# Shaping a minibinder against HcaR

Our target is the DNA-binding transcriptional regulator HcaR, from Pseudomonadota.

Target sequence: MAEQLRGLRSGDFMIGFAHTADVGDGVVAEPIWQDPLVIAVPARHALLVHKEVPLHELGGHPLVLCNPHACEGYCRELGRLLQAVEHKLNVVEKVSSLDMMLTLVGAGYGVGFMTATKIPVSQRPDVVIRPLAMDSAVITTYLLRSDNSNLSASLERFIDRLRDSSVG

Starting minibinder, 85 residues: SKESYIYIKIVEKKDGTHFLTLTLVYKGEVHFFKEIVAKGDLPEELAARIIFALVNYHDDAVVKEEIVDKEKGTIVVKLISKADL

A model of the two together, with the target as the first chain:
């Protein structure tokens, strides 16, 4: 974070991305994407009786989570969203990649959280994706830029298309 | 026969920050070239959104082929203009 903010303030970088709006003076954070939080579940799992998984149902099930160092921003926001149940959660494994998490979920080690990006899970017949029964379960991505930057026409056009990419 | 494509180079730093060099070649000419910085837990999701933005930069292109080289950290997205189909 500090290196990214330093580069934006110095003009070394024109734009950046983060999962927090807490960026300090000289940087503007604009929310550009909101991705629903979802749960990856083994194909034969008790949670699959739910069309949308209630948070309170998670406490009885092993969780496979991302490595904190690789997922610190995401994991912080995930912890904030799950605050009401976090002391009931049973994290049995931490992994460094989404691919590794889905592999462990498919092998039956537990359930895992991910954003509802259009990741092709159709090649994993042993994993099923379910939404959470939670109205505001979203992870927000913020576009970062210097508060005094002059954006070129090409960069403005690119940013406009980035805002439109929420359909993905 | 002038080609259109997106070229993305991704370099990961030790703190999980990603430097992305983005190139859009449209009908043989470079129309977008920027280096951006991202820090996110799922860089594949960020790359997909960037590709979406660049594919739709001219409101005329569709994806023909996507080539990912994880060892080199590169993504090449070949494009076809709708008018040239």
């Amino acid at each position: 974070m500090a290196e990214q903010l330093r580069g934006l303030r110095s003009g070394d970088f024109m734009i950046g991305f983060a999962h927090t709006a807490d960026v300090g003076d000289g940087v503007v954070a604009e929310p550009i994407w909101q991705d629903p939080l979802v749960i990856a579940v083994p194909a034969r799992h008790a949670l699959l009786v739910h069309k949308e998984v209630p948070l309170h149902e998670l406490g009885g099930h092993p969780l496979v989570l991302c490595n904190p160092h690789a997922c610190e921003g995401y994991c912080r926001e995930l912890g904030r969203l799950l605050q009401a149940v976090e002391h009931k959660l049973n994290v049995v494994e931490k992994v460094s990649s989404l691919d590794m998490m889905l592999t462990l979920v498919g092998a039956g080690y537990g359930v895992g959280f991910m954003t509802a990006t259009k990741i092709p899970v159709s090649q994993r017949p042993d994993v099923v994706i379910r939404p959470l029964a939670m109205d505001s379960a979203v992870i927000t991505t913020y576009l970062l830029r210097s508060d005094n930057s002059n954006l070129s026409a090409s960069l403005e056009r690119f940013i406009d298309r980035l805002r439109d990419s929420s359909v993905g | 026969s002038k080609e259109s494509y997106i070229y993305i180079k991704i370099v990961e730093k030790k703190d999980g920050t990603h430097f992305l060099t983005l190139t859009l070649v449209y009908k043989g000419e470079v129309h977008f070239f920027k280096e951006i910085v991202a820090k996110g837990d799922l860089p594949e999701e960020l790359a997909a959104r960037i590709i979406f933005a660049l594919v739709n930069y001219h409101d005329d292109a569709v994806v023909k082929e996507e080539i990912v080289d994880k060892e080199k950290g590169t993504i090449v997205v070949k494009l076809i203009s709708k008018a040239d189909l």

Every structure here is computed rather than measured, as is every verdict on whether a mutation helps, hurts or preserves binding.

## 1. D41M

We begin in a binder loop, with D41M. If this mutation goes ahead, the starting design is predicted to be far outperformed as a binder of HcaR.

Why might that be? The aspartate rests against the target's Y74. Methionine reaches a different patch, the target's F17, A18, H19 and T141, while its binder neighbors take over at Y74: G40 with a backbone hydrogen bond, L42 by packing. Plausibly, a flexible nonpolar chain settles where a charge would be costly to bury. This candidate becomes our working design.

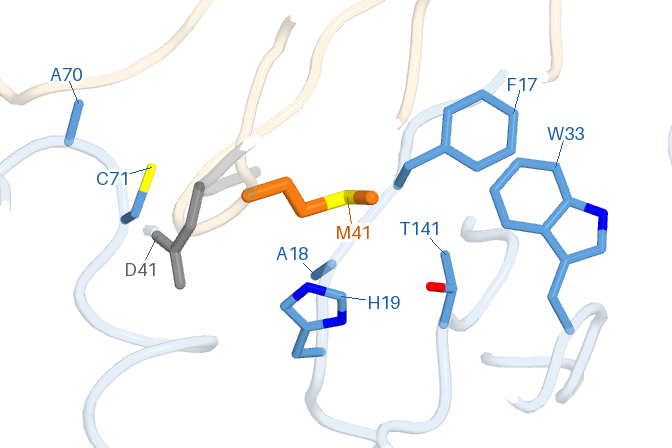
D41M near target F17, A18, H19 and T141, with the old side chain gray, the new one orange and target residues blue. Throughout, dashed lines are the polar contacts of just the one model drawn; the text goes by what most predictions agree on, which may be fewer bonds.

## 2. E45V

Next comes E45V, in the binder's helix. The computed outcome is a more stable complex.

Glutamate hydrogen-bonds to the target's T115 and touches both T115 and T117; valine keeps only the T117 contact. But the target's acidic D35 is close, so removing a negative charge may be worth more than the hydrogen bond. Elsewhere, binder F33 replaces its neighbor F32 against the target's S154, L155 and F158. We carry E45V forward.

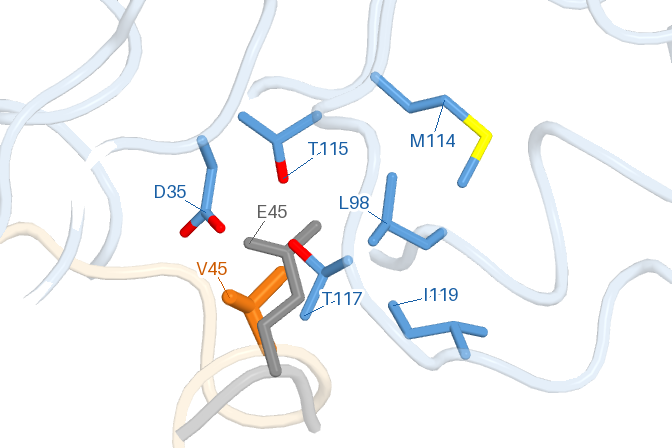
E45V beside the target's D35, T115 and T117.

## 3. E44Q

After E44Q, one step back along the helix, the binder is expected to bind about as before.

Glutamate hydrogen-bonds to the backbone of the target's L98 and D99 and leans on L98. Glutamine finds no lasting partner. The binder shifts, however, bringing its T17 to the target's Q4 and its H31 to the target's R161, which may offset the losses. We keep E44.

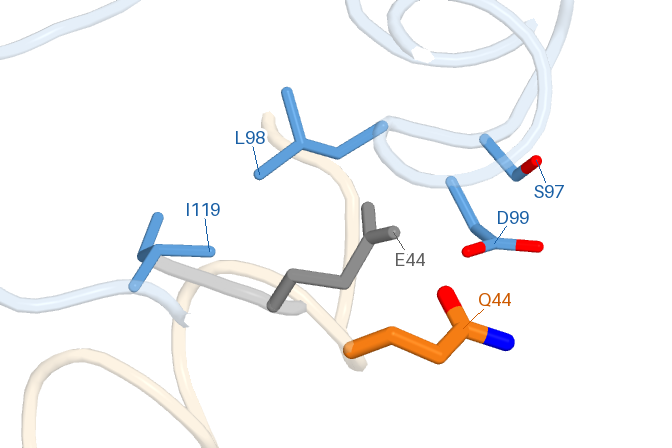
E44Q with the target's S97, L98 and D99.

## 4. A38Y

Applied to the working design, A38Y, in the binder's third strand, is predicted to disfavor binding.

Both alanine and tyrosine only graze the target's Q4 and F17, so the direct contacts don't explain this. The flanking binder residues pair with the target's backbone, and a large ring may be awkward between them. Binder F32 also takes its old place back from F33. Alanine stays.

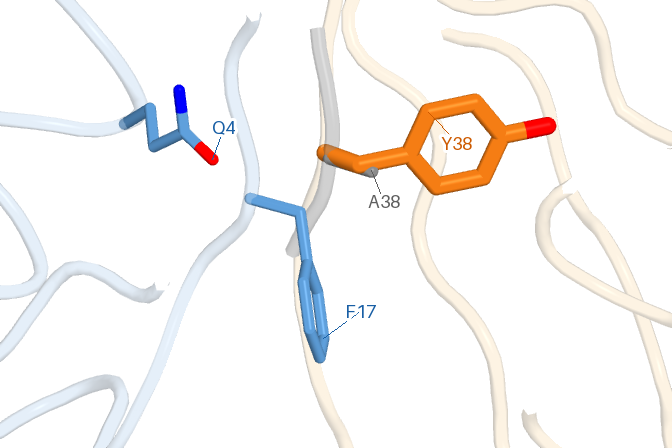
A38Y next to the target's Q4 and F17.

## 5. G16L

If we make G16L, in the second strand, the working design remains the better predicted binder.

Glycine just brushes the target's H69 and A70, whereas leucine sits against A70, and binder F32 again displaces F33. Notice that added contact need not help. Glycine permits backbone shapes that leucine resists, which could be the cost, though the contacts alone give no answer. We leave this mutation behind.

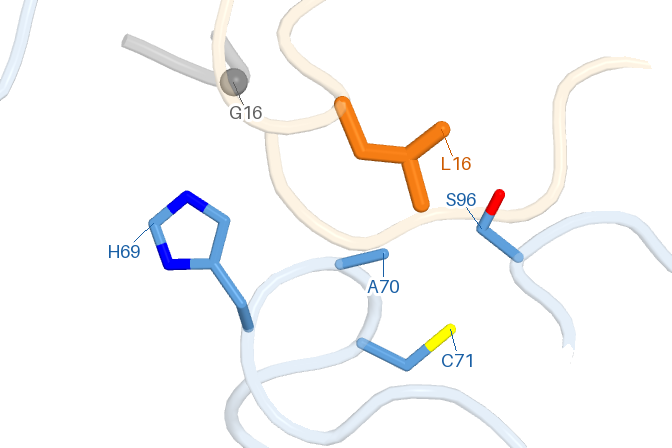
G16L near the target's H69, A70 and C71.

## 6. A53D

Back in the helix, we try A53D. The modelled outcome is a severely destabilized complex.

Alanine nestles among the target's F158, R161 and L162. With aspartate, the binder cannot be placed reliably, so we have no new contacts to read. The likely trouble is a charge forced into a snug, largely nonpolar site, for which the nearby arginine seems no compensation. We retain A53.

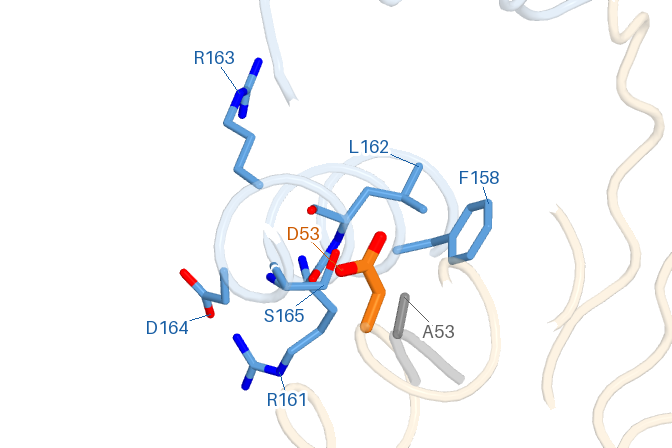
A53D, laid onto the earlier design's pose, among the target's F158, R161 and L162.

## 7. K39Y

After K39Y, in the third strand, the binder is predicted to bind more tightly.

Lysine touches the target's M1, and its backbone hydrogen-bonds to that of the target's F17. Tyrosine preserves both interactions, lies against the target's Q4 and hydrogen-bonds to the target's E72. A ring with a polar tip seems to suit this spot, even though binder E35 loses contact with target D12, and binder G40 loses a backbone bond to target A70. K39Y joins the working design.

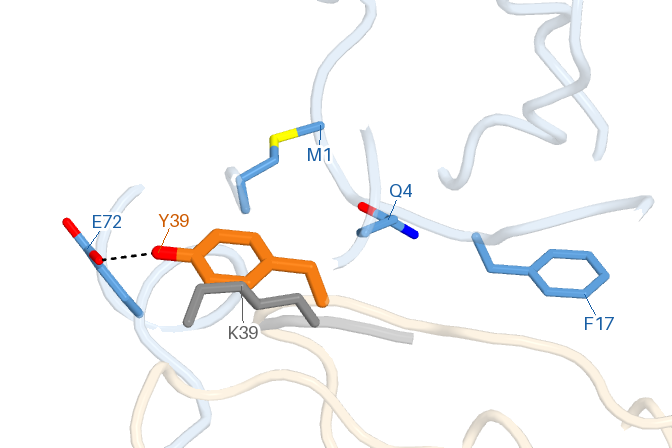
K39Y with the target's M1, Q4, F17 and E72.

## 8. F52L

Applied to this new working design, the helix mutation F52L is computed to be roughly neutral for binding.

Phenylalanine meets the target's K118 and S165, while leucine reaches only S165. Apparently the ring and its contact with the lysine contribute little. With no clear gain, we stay with F52.

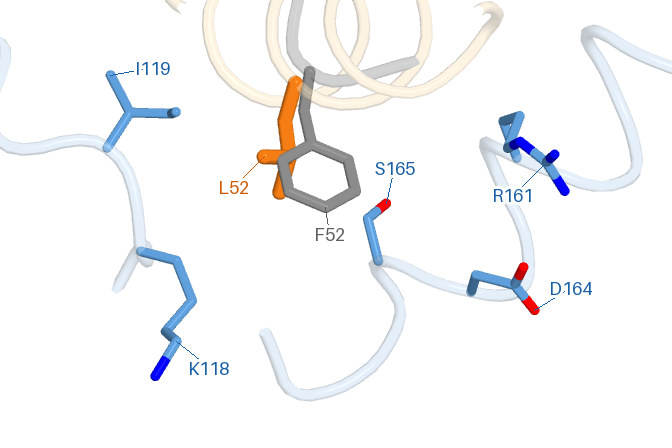
F52L beside the target's K118, D164 and S165.

## 9. I50W

If I50W goes ahead, also in the helix, the working design is predicted to be the better binder by far.

Isoleucine rests on the target's F158, and tryptophan touches the target's F17 as well. But interactions fail elsewhere: binder V37 loses its hydrogen bond to target Q4, binder L42 leaves target L98, and binder D59 loses its salt bridge to target R157. This suggests that the bulky ring disturbs how the whole binder sits. We keep isoleucine.

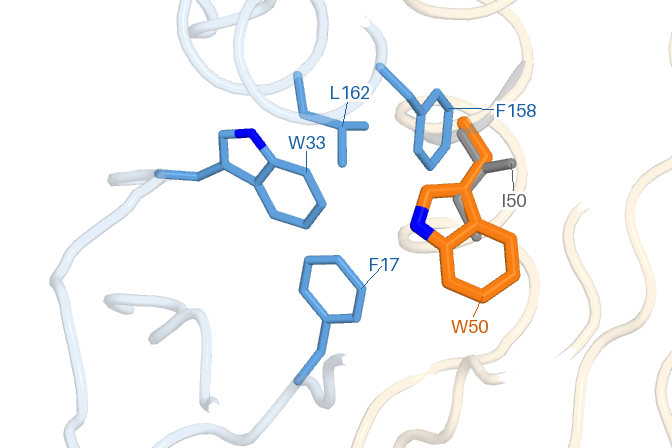
I50W among the target's F17, W33, F158 and L162.

## 10. V37I

Now take V37I, in the third strand. The predicted outcome is a complex of essentially unchanged stability.

Both residues contact the target's Q4, L8 and F13, and both use their backbone to hydrogen-bond with Q4 and pair with the target's I15 and F17. There seems to be room for an extra carbon, but no reward for it. Valine remains.

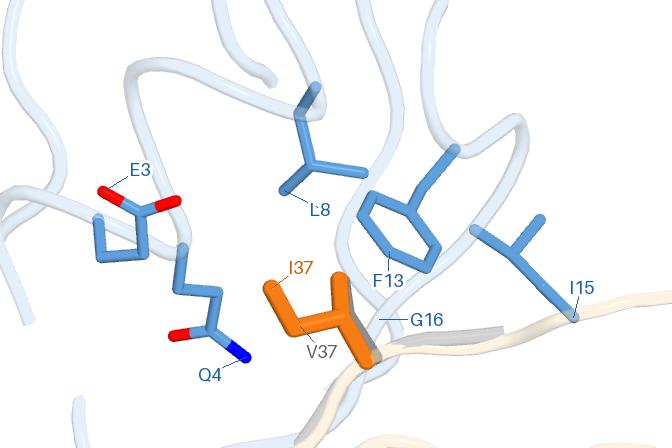
V37I near the target's Q4, L8, F13 and I15.

## 11. L42M

After L42M, in the loop leading into the helix, we expect binding much as before.

Leucine lies against the target's P68, C71, Y74 and L98. Methionine trades P68 for the target's C66 and holds the rest, while binder E44 loses part of its hold on target L98 and D99. Either nonpolar chain appears to cover this patch adequately, and we keep leucine.

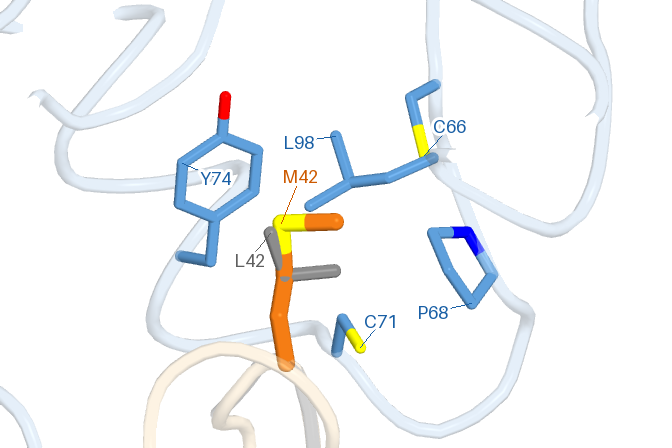
L42M amid the target's C66, P68, C71, Y74 and L98.

## 12. F32L

Made in the working design's third strand, F32L is predicted to have little effect on binding.

In the current model it is F32 that covers the target's S154, L155 and F158. Leucine retains S154 and F158, and the salt bridge from binder D59 to target R157 drops away. A smaller hydrophobic residue seems sufficient here, but offers no advantage, so F32 stays.

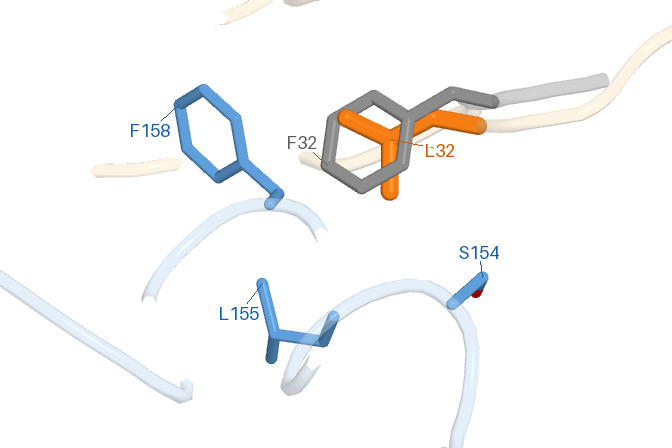
F32L alongside the target's S154, L155 and F158.

## 13. A38V

If we revisit position 38 with A38V, the working design is expected to remain the better binder.

Alanine now sits against the target's F17, which valine, though larger, only skims. Binder V37 also loses its hydrogen bond to target Q4. Taken with the tyrosine candidate, this suggests that the strand lies best with a small side chain here. We hold on to alanine.

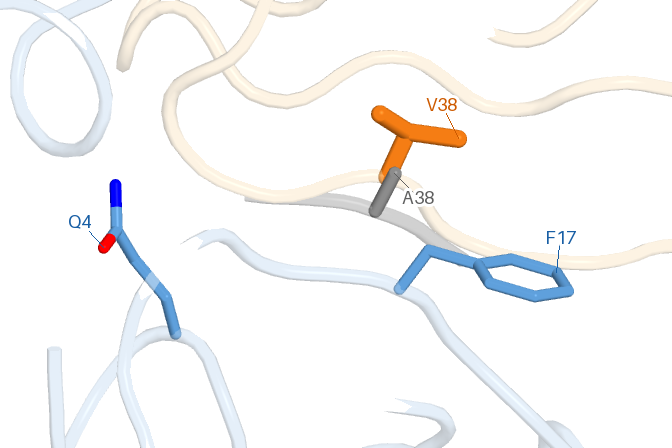
A38V next to the target's Q4 and F17.

## 14. F19Y

In the second strand we try F19Y. The computed outcome leaves the complex about as stable as it was.

Either ring contacts the target's E3 and F13. The hydroxyl adds a hydrogen bond to E3, while binder L42 loses touch with target L98. Such a bond may gain little because both partners could bond to water instead. We don't adopt it.

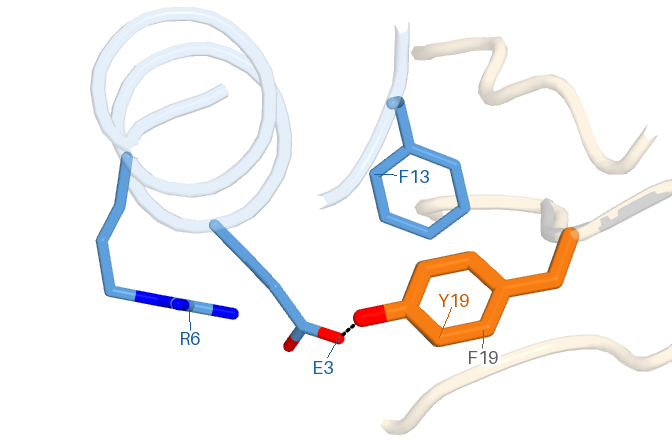
F19Y with the target's E3, R6 and F13.

## 15. L42Q

After L42Q, back in the loop, the binder is predicted to bind more loosely.

Glutamine gives up leucine's contacts with the target's P68, C71, Y74 and L98 for a hydrogen bond to the backbone of target S96. Recall that methionine, of similar length, is tolerated. The problem is therefore probably polarity, with the amide a poor substitute for hydrophobic packing. Leucine keeps its place.

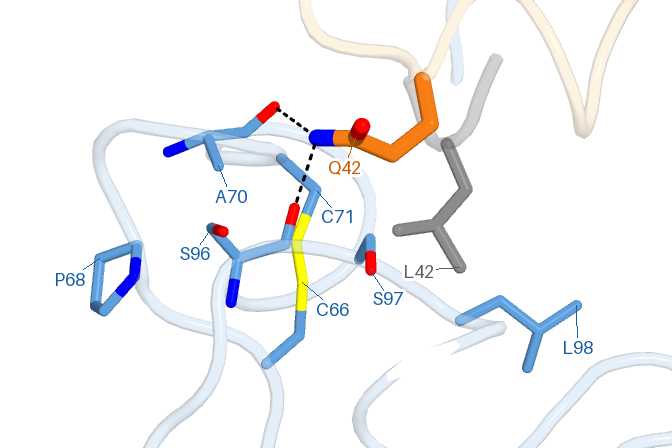
L42Q near the target's P68, C71, S96 and L98.

## 16. I50R

Applied to the working design's helix, I50R strongly disfavors binding in the prediction.

Isoleucine contacts the target's F158, but the arginine candidate yields no trustworthy arrangement to inspect. The target's F17, W33 and L162 are also nearby, making a greasy setting for a long, charged chain. Together with tryptophan, this points to a site that needs something compact and nonpolar. I50 stays.

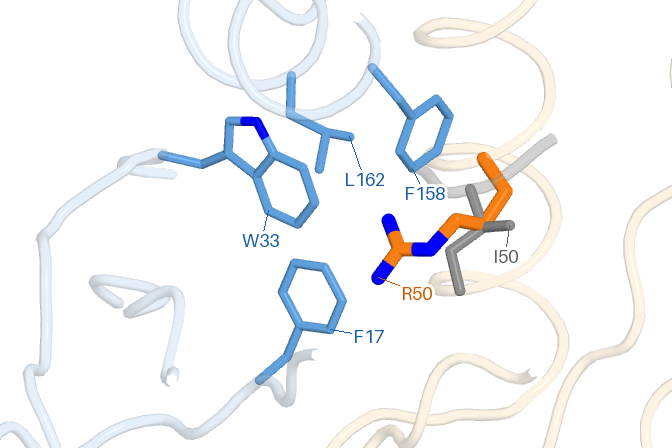
I50R with the target's F17, W33, F158 and L162.

## 17. R49E

If R49E goes ahead, reversing a charge on the helix, the candidate is predicted to roughly match the working design.

Arginine lies along the target's W33 and S165, hydrogen-bonds to S165 and forms a salt bridge with target D35. Glutamate keeps the W33 contact and a hydrogen bond to S165. It faces a like charge in D35 but finds a salt bridge with target K118, so the changes may cancel. We keep arginine.

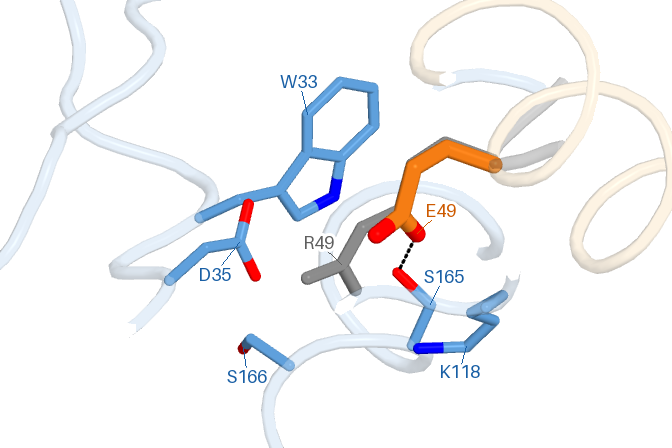
R49E among the target's W33, D35, K118 and S165.

## The resulting design

The best design overall carries D41M+E45V+K39Y, and its predicted binding is far better than that of the start.

Final sequence: SKESYIYIKIVEKKDGTHFLTLTLVYKGEVHFFKEIVAYGMLPEVLAARIIFALVNYHDDAVVKEEIVDKEKGTIVVKLISKADL

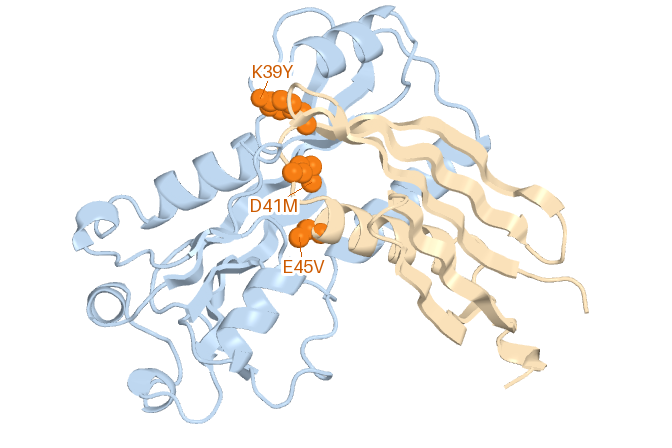
The whole final complex, with HcaR pale blue, the binder pale orange and the side chains changed by D41M+E45V+K39Y as orange spheres.

## What HcaR wants from a binder

The predictions favor a binder whose third strand pairs, through positions 37 and 39, with the backbone of the target's I15 and F17. Along that strand they favor valine or isoleucine at 37, a small alanine at 38, and a tyrosine at 39 that can reach the target's Q4 and E72.

In the following loop, they favor hydrophobic side chains: methionine at 41, the largest gain we see, and leucine or methionine at 42. On the helix, they prefer valine to glutamate at 45, near the target's D35. They also favor compact nonpolar residues against the target's F158, namely isoleucine at 50 and alanine at 53.

Binder positions 19, 32, 44, 49 and 52 each tolerate the one alternative tried. What should we avoid? Predicted binding falls with larger residues at 16 or 38 and with a polar one at 42. It falls most with an oversized ring at 50, or a charge at 50 or 53.